The binder covers a surface of a Caldilineaceae glutaredoxin family protein where several loops meet two helices, presenting a mix of hydrophobic and charged side chains. All structures and binding effects described here come from computer models, not from measurement.

Target sequence: MTEPTIVIYTTTLCPDCWRVKSVLAKLGMAYGEVDILKDPEGGEEMVRRSGQRHVPTLVLPDGSVLVEPDNLTLLEAIAPLLT

Starting binder, the initial working design: GSGESVSEDEIRRVLRGKKRKQKRFARELKRRLRGKYGDFAENPVNKVERIVDENDDVDANLEIIVRMHRKVQDDPELRRAFNEALRAVAAADD

Predicted complex (target, then binder):
């Protein structure tokens, strides 16, 4: 049984994406990245999951979707995953 | 070519203290990325343009642009778009 991870839809030239990844890294949270410019099918997946073409978009292990979260929203959503 | 590699010193020389050139750089980068990647580039390039346009801390904006340069070094297509946008601004007479 494989534990699902946080997935972040991102691009390189996105300061908000840098911020979100920095928060996750500082908390030791594993996450997978989908670069929507390098992976157009991943971008379409982001649109199907979020309804939007916006980055950063996160999908949490429980399936919930965060679109462009500020730090407080991000931390509140991932708090149940911290141990 | 010889202009393919842009140094951090060159970026600072062209853009330091120059809010109008920084705004033009963001616009030039936006045009090139939208032309190459279509709709998926729209949101991230608009964020960059908004930061430069709305933030009066010209030195902080410069450091964001320098950080972009560092992040694109391993992506030839983004690096090319970045370098071309900078060259366009450097050649302009503002």
């Amino acid at each position: 049984m494989t534990e699902p991870t946080i997935v972040i839809y991102t691009t390189t030239l996105c300061p908000d994406c840098w911020r979100v990844k920095s928060v996750l890294a500082k908390l030791g949270m594993a996450y997978g990245e989908v670069d929507i410019l390098k992976d157009p099918e991943g971008g379409e997946e982001m649109v199907r999951r979020s309804g939007q073409r916006h980055v950063p978009t996160l999908v949490l292990p429980d399936g919930s979707v965060l679109v462009e979260p500020d730090n407080l929203t991000l931390l509140e959503a991932i708090a149940p995953l911290l141990t | 070519g010889s202009g393919e590699s842009v140094s951090e010193d060159e970026i600072r020389r062209v853009l330091r203290g120059k809010k109008r050139k920084q705004k033009r750089f963001a616009r030039e980068l936006k045009r090139r990325l939208r032309g190459k990647y279509g709709d998926f580039a729209e949101n991230p390039v608009n964020k960059v343009e908004r930061i430069v346009d709305e933030n009066d801390d010209v030195d902080a904006n410069l450091e964001i642009i320098v950080r972009m340069h560092r992040k694109v070094q391993d992506d030839p297509e983004l690096r090319r778009a970045f370098n071309e946008a900078l060259r366009a601004v450097a050649a302009a007479d503002d």

Each variant is made from the working design and compared with it. Swaps always refer to the binder.

## Variant 1: L33F/K71N

Binder Leu33 grazes target Leu13, and binder Lys71 rests against target Trp18. L33F/K71N is predicted to weaken the interaction greatly. The model cannot place this binder reliably. Phenylalanine may crowd the edge of the interface, but the two effects cannot be separated.

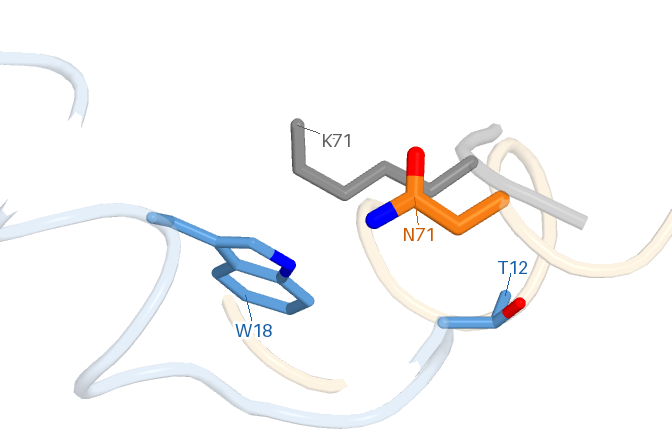
K71N beside target Thr12 and Trp18, with the old side chain gray, the new one orange and target residues blue. Here and below, any dashes link polar atoms that lie close in one sampled model; the text counts only contacts that most of the models share.

## Variant 2: A41G

Ala41, in binder helix 3, only brushes target Leu37. With A41G, the complex is expected to be far less stable. Glycine lies marginally against target Arg53, and binder Asp39, Phe40 and Asp75 lose packing against target Arg53, Glu44 and Lys38, respectively. Its flexibility may loosen the helix and shift the binder.

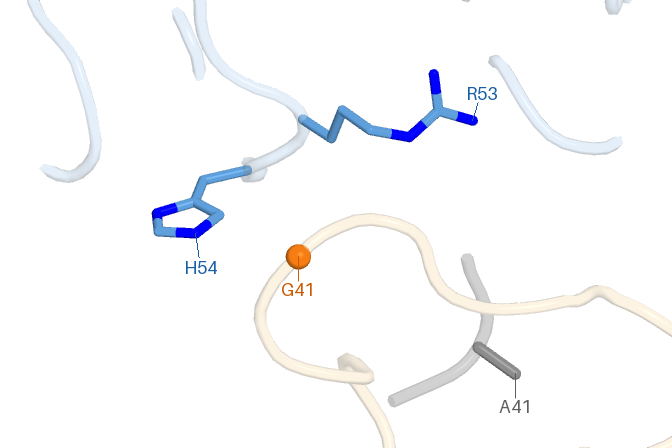
A41G near target Arg53 and His54, with the old binder laid onto the new pose.

## Variant 3: D39Y/I51L

Binder Asp39 lies against target Arg53, and binder Ile51 against target Pro15. The prediction for D39Y/I51L is poorer binding. Tyrosine touches target Ile36 and Arg53 and hydrogen-bonds to the Gly43 backbone, while leucine leaves Pro15. Binder Phe40 gains target Thr11 but loses Gly43, Glu44 and Arg53, suggesting that the two rings compete for space.

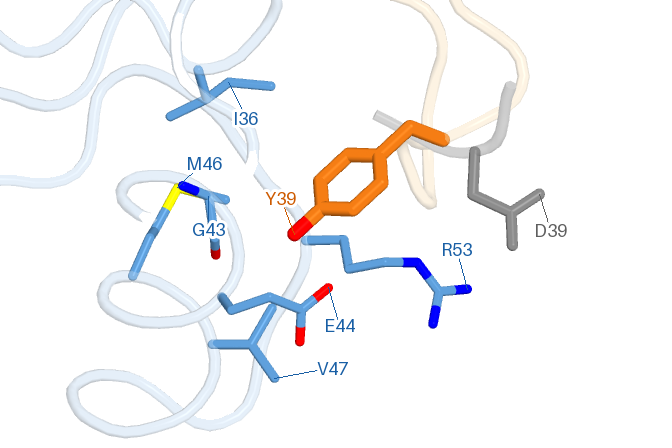
D39Y with target Ile36, Gly43, Glu44, Met46, Val47 and Arg53.

## Variant 4: F40K/I51L

Binder Phe40 nestles among target Ile36, Gly43, Glu44, Val47 and Arg53, while binder Ile51 meets target Pro15. The F40K/I51L variant loses predicted affinity. Leucine keeps the Pro15 contact this time, but lysine only skims its surroundings. A flexible, charged chain probably replaces the broad nonpolar ring poorly.

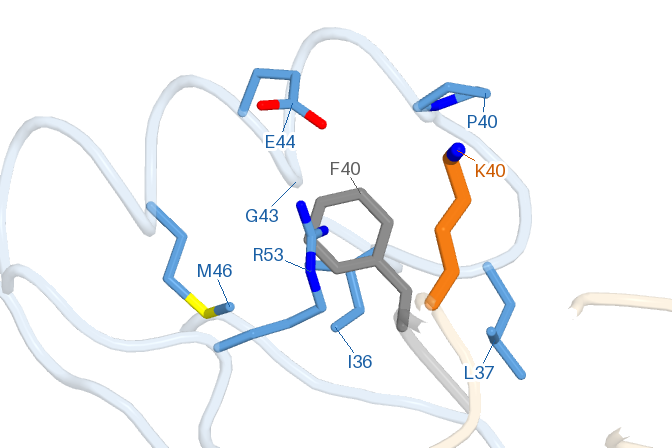
F40K with target Ile36, Leu37, Pro40, Gly43, Glu44, Met46 and Arg53.

## Variant 5: F40A/M68Q

Binder Phe40 occupies that same pocket, and Met68, in helix 4, bridges target Leu13 and Trp18. If F40A/M68Q is made, the binder is expected to bind much worse. No dependable binding position emerges, plausibly because hydrophobic packing is removed at two sites at once.

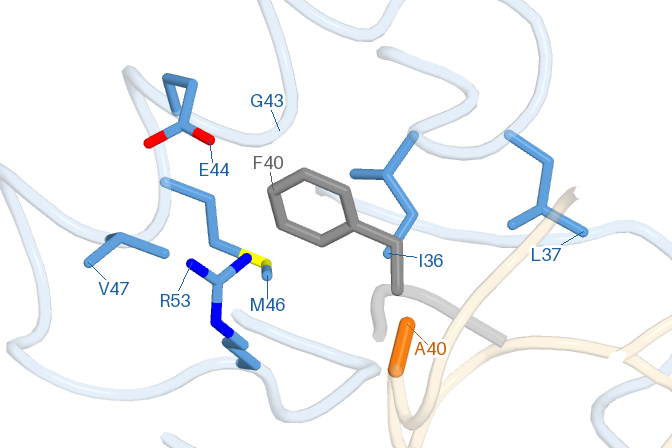
F40A near target Ile36, Val47 and Arg53, with the variant laid onto the earlier design's pose.

## Variant 6: N43S

Asn43, in binder helix 3, contacts target His54 and hydrogen-bonds to the Val55 backbone and to Glu68. N43S weakens the modelled interaction. Serine keeps only the His54 contact and seems too short to reach the polar partners. Binder Lys47 takes up a bond to the Val55 backbone, apparently without making up the loss.

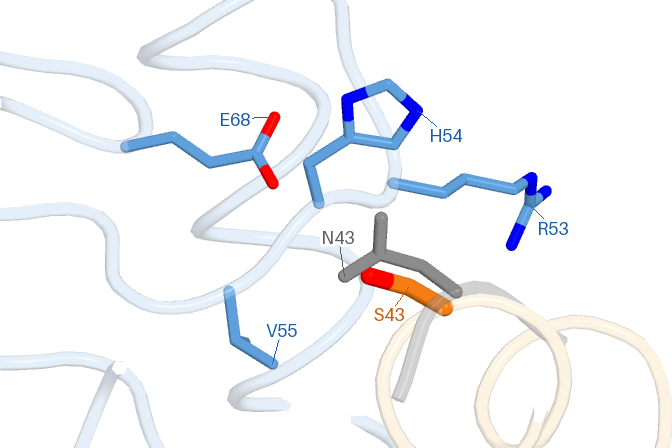
N43S with target Arg53, His54, Val55 and Glu68.

## Variant 7: N43L/D75N

Binder Asn43 bonds to target Val55 and Glu68, and Asp75, in a binder loop, forms a salt bridge with target Lys38. With N43L/D75N, the predicted complex is much less stable. Its arrangement is too uncertain to read contacts from. Leucine's side chain cannot hydrogen-bond and asparagine lacks the charge for a salt bridge, so either swap could contribute.

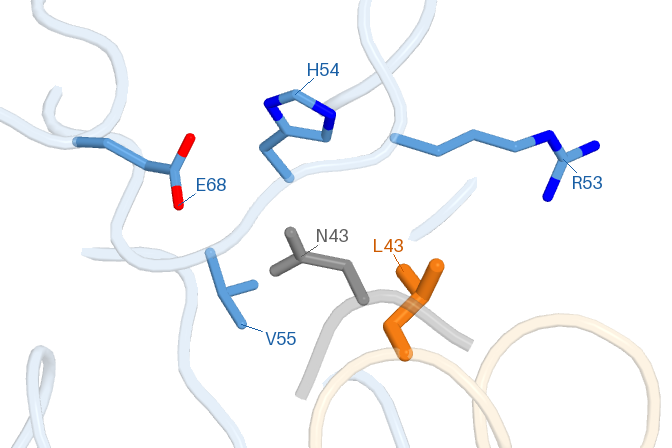
N43L with target Arg53, His54, Val55 and Glu68.

## Variant 8: M68V

Binder Met68 spans target Leu13 and Trp18. For M68V, the computed result is far poorer binding. Valine reaches only Trp18, and binder Val72 also loses Leu13, although binder Lys47 gains target Cys14. A short, branched side chain probably leaves this hydrophobic patch underfilled.

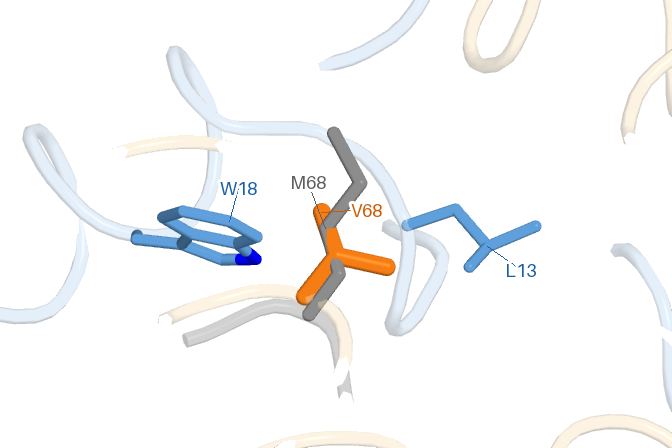
M68V with target Leu13 and Trp18.

## Variant 9: Y37R/M68S

Tyr37, in binder helix 2, leans on target Leu37, while binder Met68 covers target Leu13 and Trp18. The Y37R/M68S variant loses a great deal of predicted affinity. The model finds no convincing complex. Shortening residue 68 is a likely cause, given M68V, though a charge beside Leu37 may also hurt.

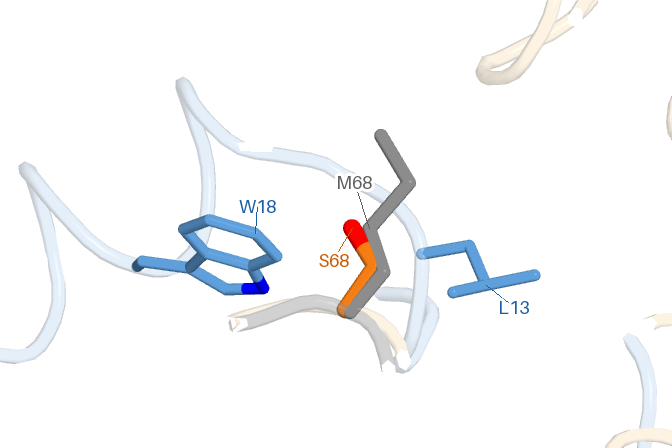
M68S near target Leu13 and Trp18, with the variant laid onto the earlier design's pose.

## Variant 10: P44I/I64W

Binder Pro44 sits against target Val55, and binder Ile64 against target Trp18. If P44I/I64W is made, the binder is predicted to bind far worse. Its placement becomes unreliable. Both replacements are bulkier and may not fit, and removing proline could also reshape helix 3.

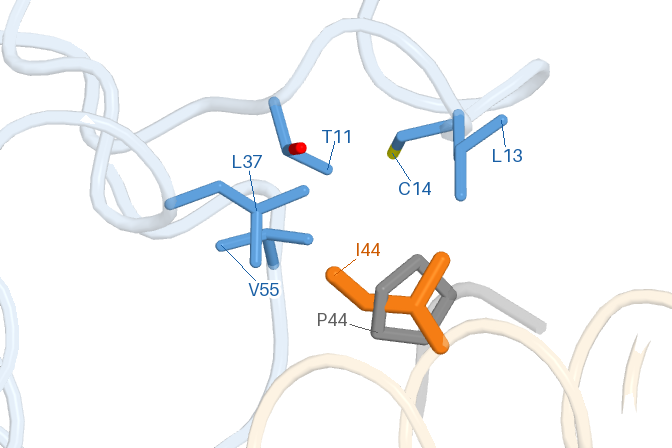
P44I with target Thr11, Leu13, Cys14, Leu37 and Val55.

## Variant 11: L29M/V48I

Binder Leu29 has no consistent target contact, and binder Val48 lightly touches target Leu13 and Pro15. L29M/V48I sharply weakens the predicted interaction. No trustworthy complex is obtained, and the original contacts do not explain why such mild swaps cost so much.

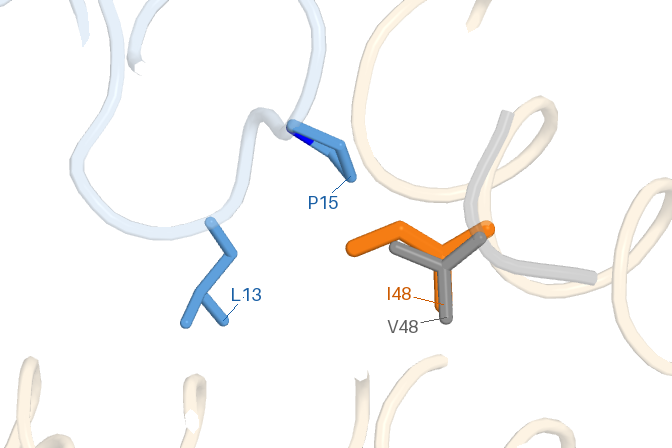
V48I with target Leu13 and Pro15.

## Variant 12: K47R

Lys47, in binder helix 3, forms salt bridges with target Asp16 and Glu68. With K47R, the complex is expected to be less stable. Arginine pairs only with Asp16, and binder Ile64 and Asp75 lose packing against target Trp18 and Lys38, respectively. Lysine's compact tip may fit better between the acids.

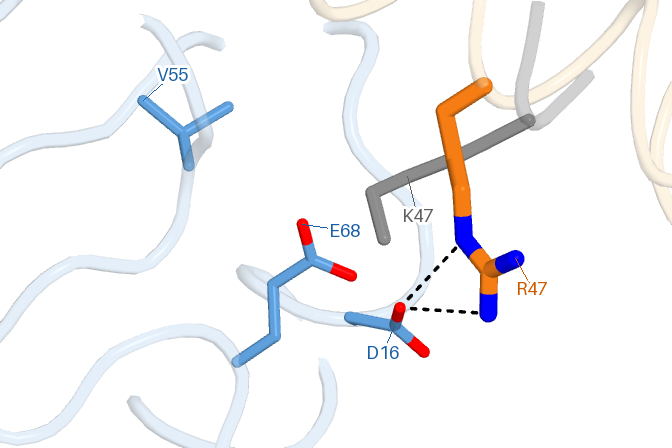
K47R with target Asp16, Val55 and Glu68.

## Variant 13: M68W/D75E

Binder Met68 contacts target Leu13 and Trp18, and binder Asp75 pairs with target Lys38. The prediction for M68W/D75E is weaker binding. Both new residues keep those partners, and tryptophan adds a hydrogen bond to the Leu13 backbone. However, binder Asn43 loses its bond to target Val55, and binder Val72 leaves Leu13. The added bulk may displace neighbouring contacts.

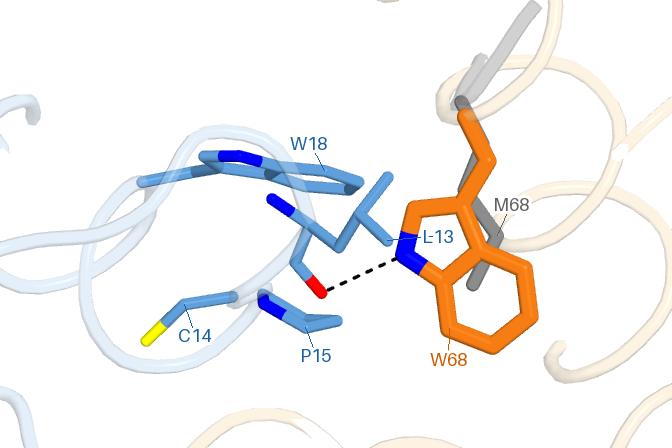
M68W with target Leu13, Cys14, Pro15 and Trp18.

## Variant 14: D39E/K71N

Binder Asp39 touches target Arg53 without a salt bridge, and binder Lys71 lies along target Trp18. The D39E/K71N variant gains predicted affinity and becomes the working design. Glutamate forms a salt bridge with Arg53, probably through its longer reach, while asparagine meets target Thr12. Binder Pro44 and Lys47 gain target Cys14, though binder Val72 and Leu78 lose target Leu13 and Thr12, respectively. Neither swap can be credited alone, but K71N is tolerated here, which casts suspicion on L33F in variant 1.

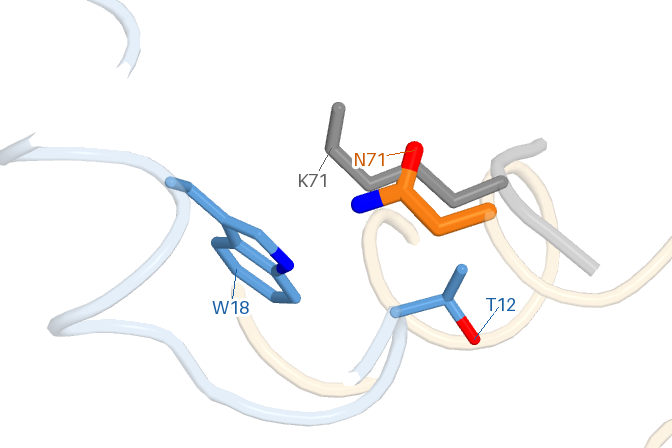
K71N with target Thr12 and Trp18.

## Variant 15: N43Q/L86M

In the new working design, binder Asn43 contacts target His54 and bonds to the Val55 backbone, but no longer to Glu68. Leu86, in binder helix 5, has no regular target partner. If N43Q/L86M is made, the binder is expected to bind better, and both swaps are carried forward. Glutamine keeps asparagine's contacts and restores the Glu68 bond, while binder Glu39 trades its salt bridge for simple packing against target Arg53. The longer amide is the likelier cause, although methionine, still off the interface, could act indirectly.

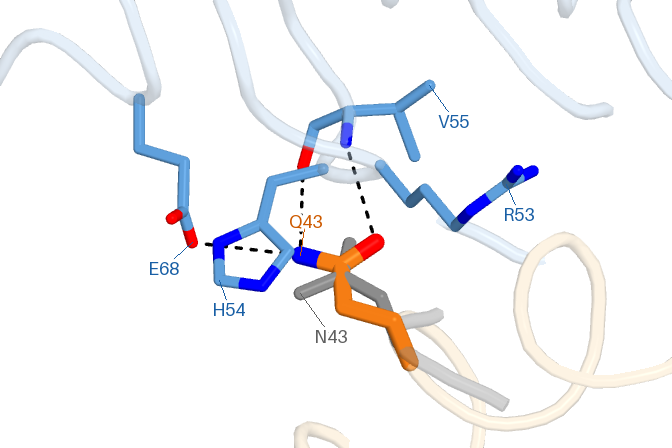
N43Q with target Arg53, His54, Val55 and Glu68.

## Variant 16: I64V

Ile64, in binder helix 4, rests on target Trp18. I64V strengthens the predicted interaction and joins the working design. Valine retains Trp18, binder Leu33 settles against target Leu13, and binder Lys47 gains packing with target Cys14 and Asp16. The smaller side chain may let the binder sit closer.

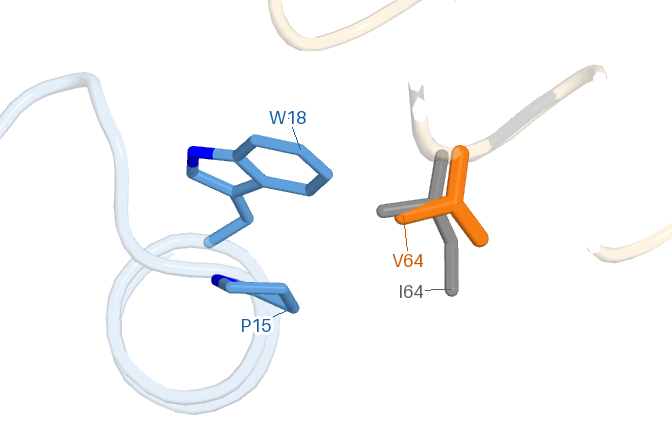
I64V with target Pro15 and Trp18.

## Variant 17: F40V/V48M

Binder Phe40 now contacts target Ile36, Gly43, Met46, Val47 and Arg53, and binder Val48 meets target Pro15. With F40V/V48M, the modelled complex is far less stable. Valine reaches only Ile36, and methionine leaves Pro15 to graze target Leu13. Binder Pro44 loses target Leu13 and Cys14, and the returning salt bridge from binder Glu39 to target Arg53 does not compensate. The emptied pocket is a likely cause, though V48M may share the blame.

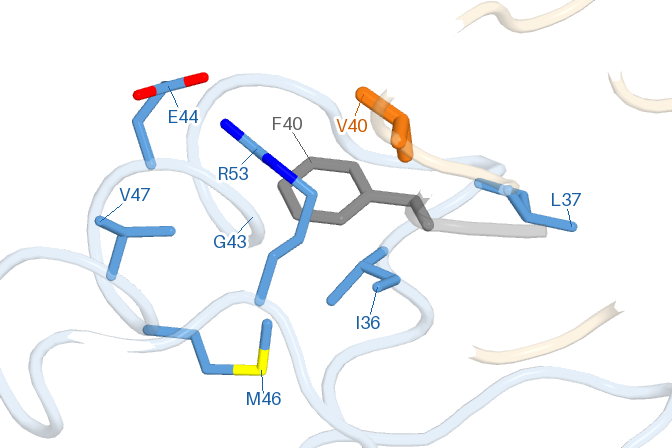
F40V with target Ile36, Leu37, Gly43, Glu44, Met46, Val47 and Arg53.

## What this target wants from a binder

The best design is variant 16, carrying D39E/N43Q/I64V/K71N/L86M. Its interface is modelled with confidence, and its predicted binding is far better than the starting binder's.

Final sequence: GSGESVSEDEIRRVLRGKKRKQKRFARELKRRLRGKYGEFAEQPVNKVERIVDENDDVDANLEVIVRMHRNVQDDPELRRAFNEAMRAVAAADD

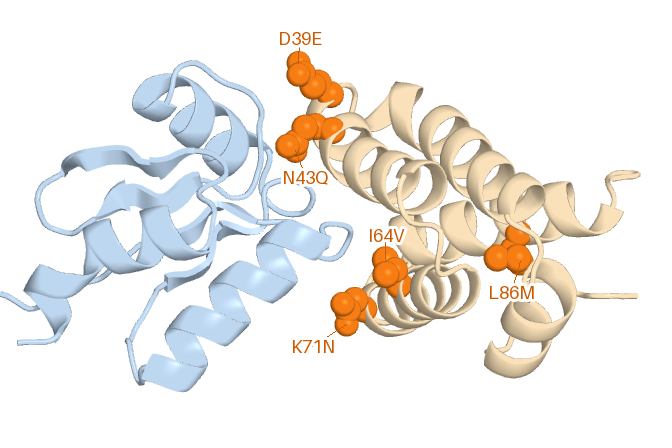
The final complex, with the target pale blue, the binder pale orange and side chains that differ from the start as orange spheres.

On binder helix 3, the predictions favor phenylalanine at 40 for the pocket around target Ile36, Met46 and Val47, although its replacements were only tried in pairs. They favor a long amide at 43 to reach the target's Val55 backbone and Glu68, and lysine at 47 between target Asp16 and Glu68. Compact Ala41, Pro44 and Val48 complete this face of the binder.

On helix 4, they favor methionine at 68 across target Leu13 and Trp18, with a small hydrophobic residue at 64. Glu39 and Asn71, beside target Arg53 and Thr12, are supported as a pair.

The predictions argue against glycine at binder position 41, serine at 43, arginine at 47 and a shortened side chain at 68. Aromatic swaps at 33, 39, 64 and 68 also appear only in variants with weaker predicted binding, always alongside another swap, so added bulk calls for caution.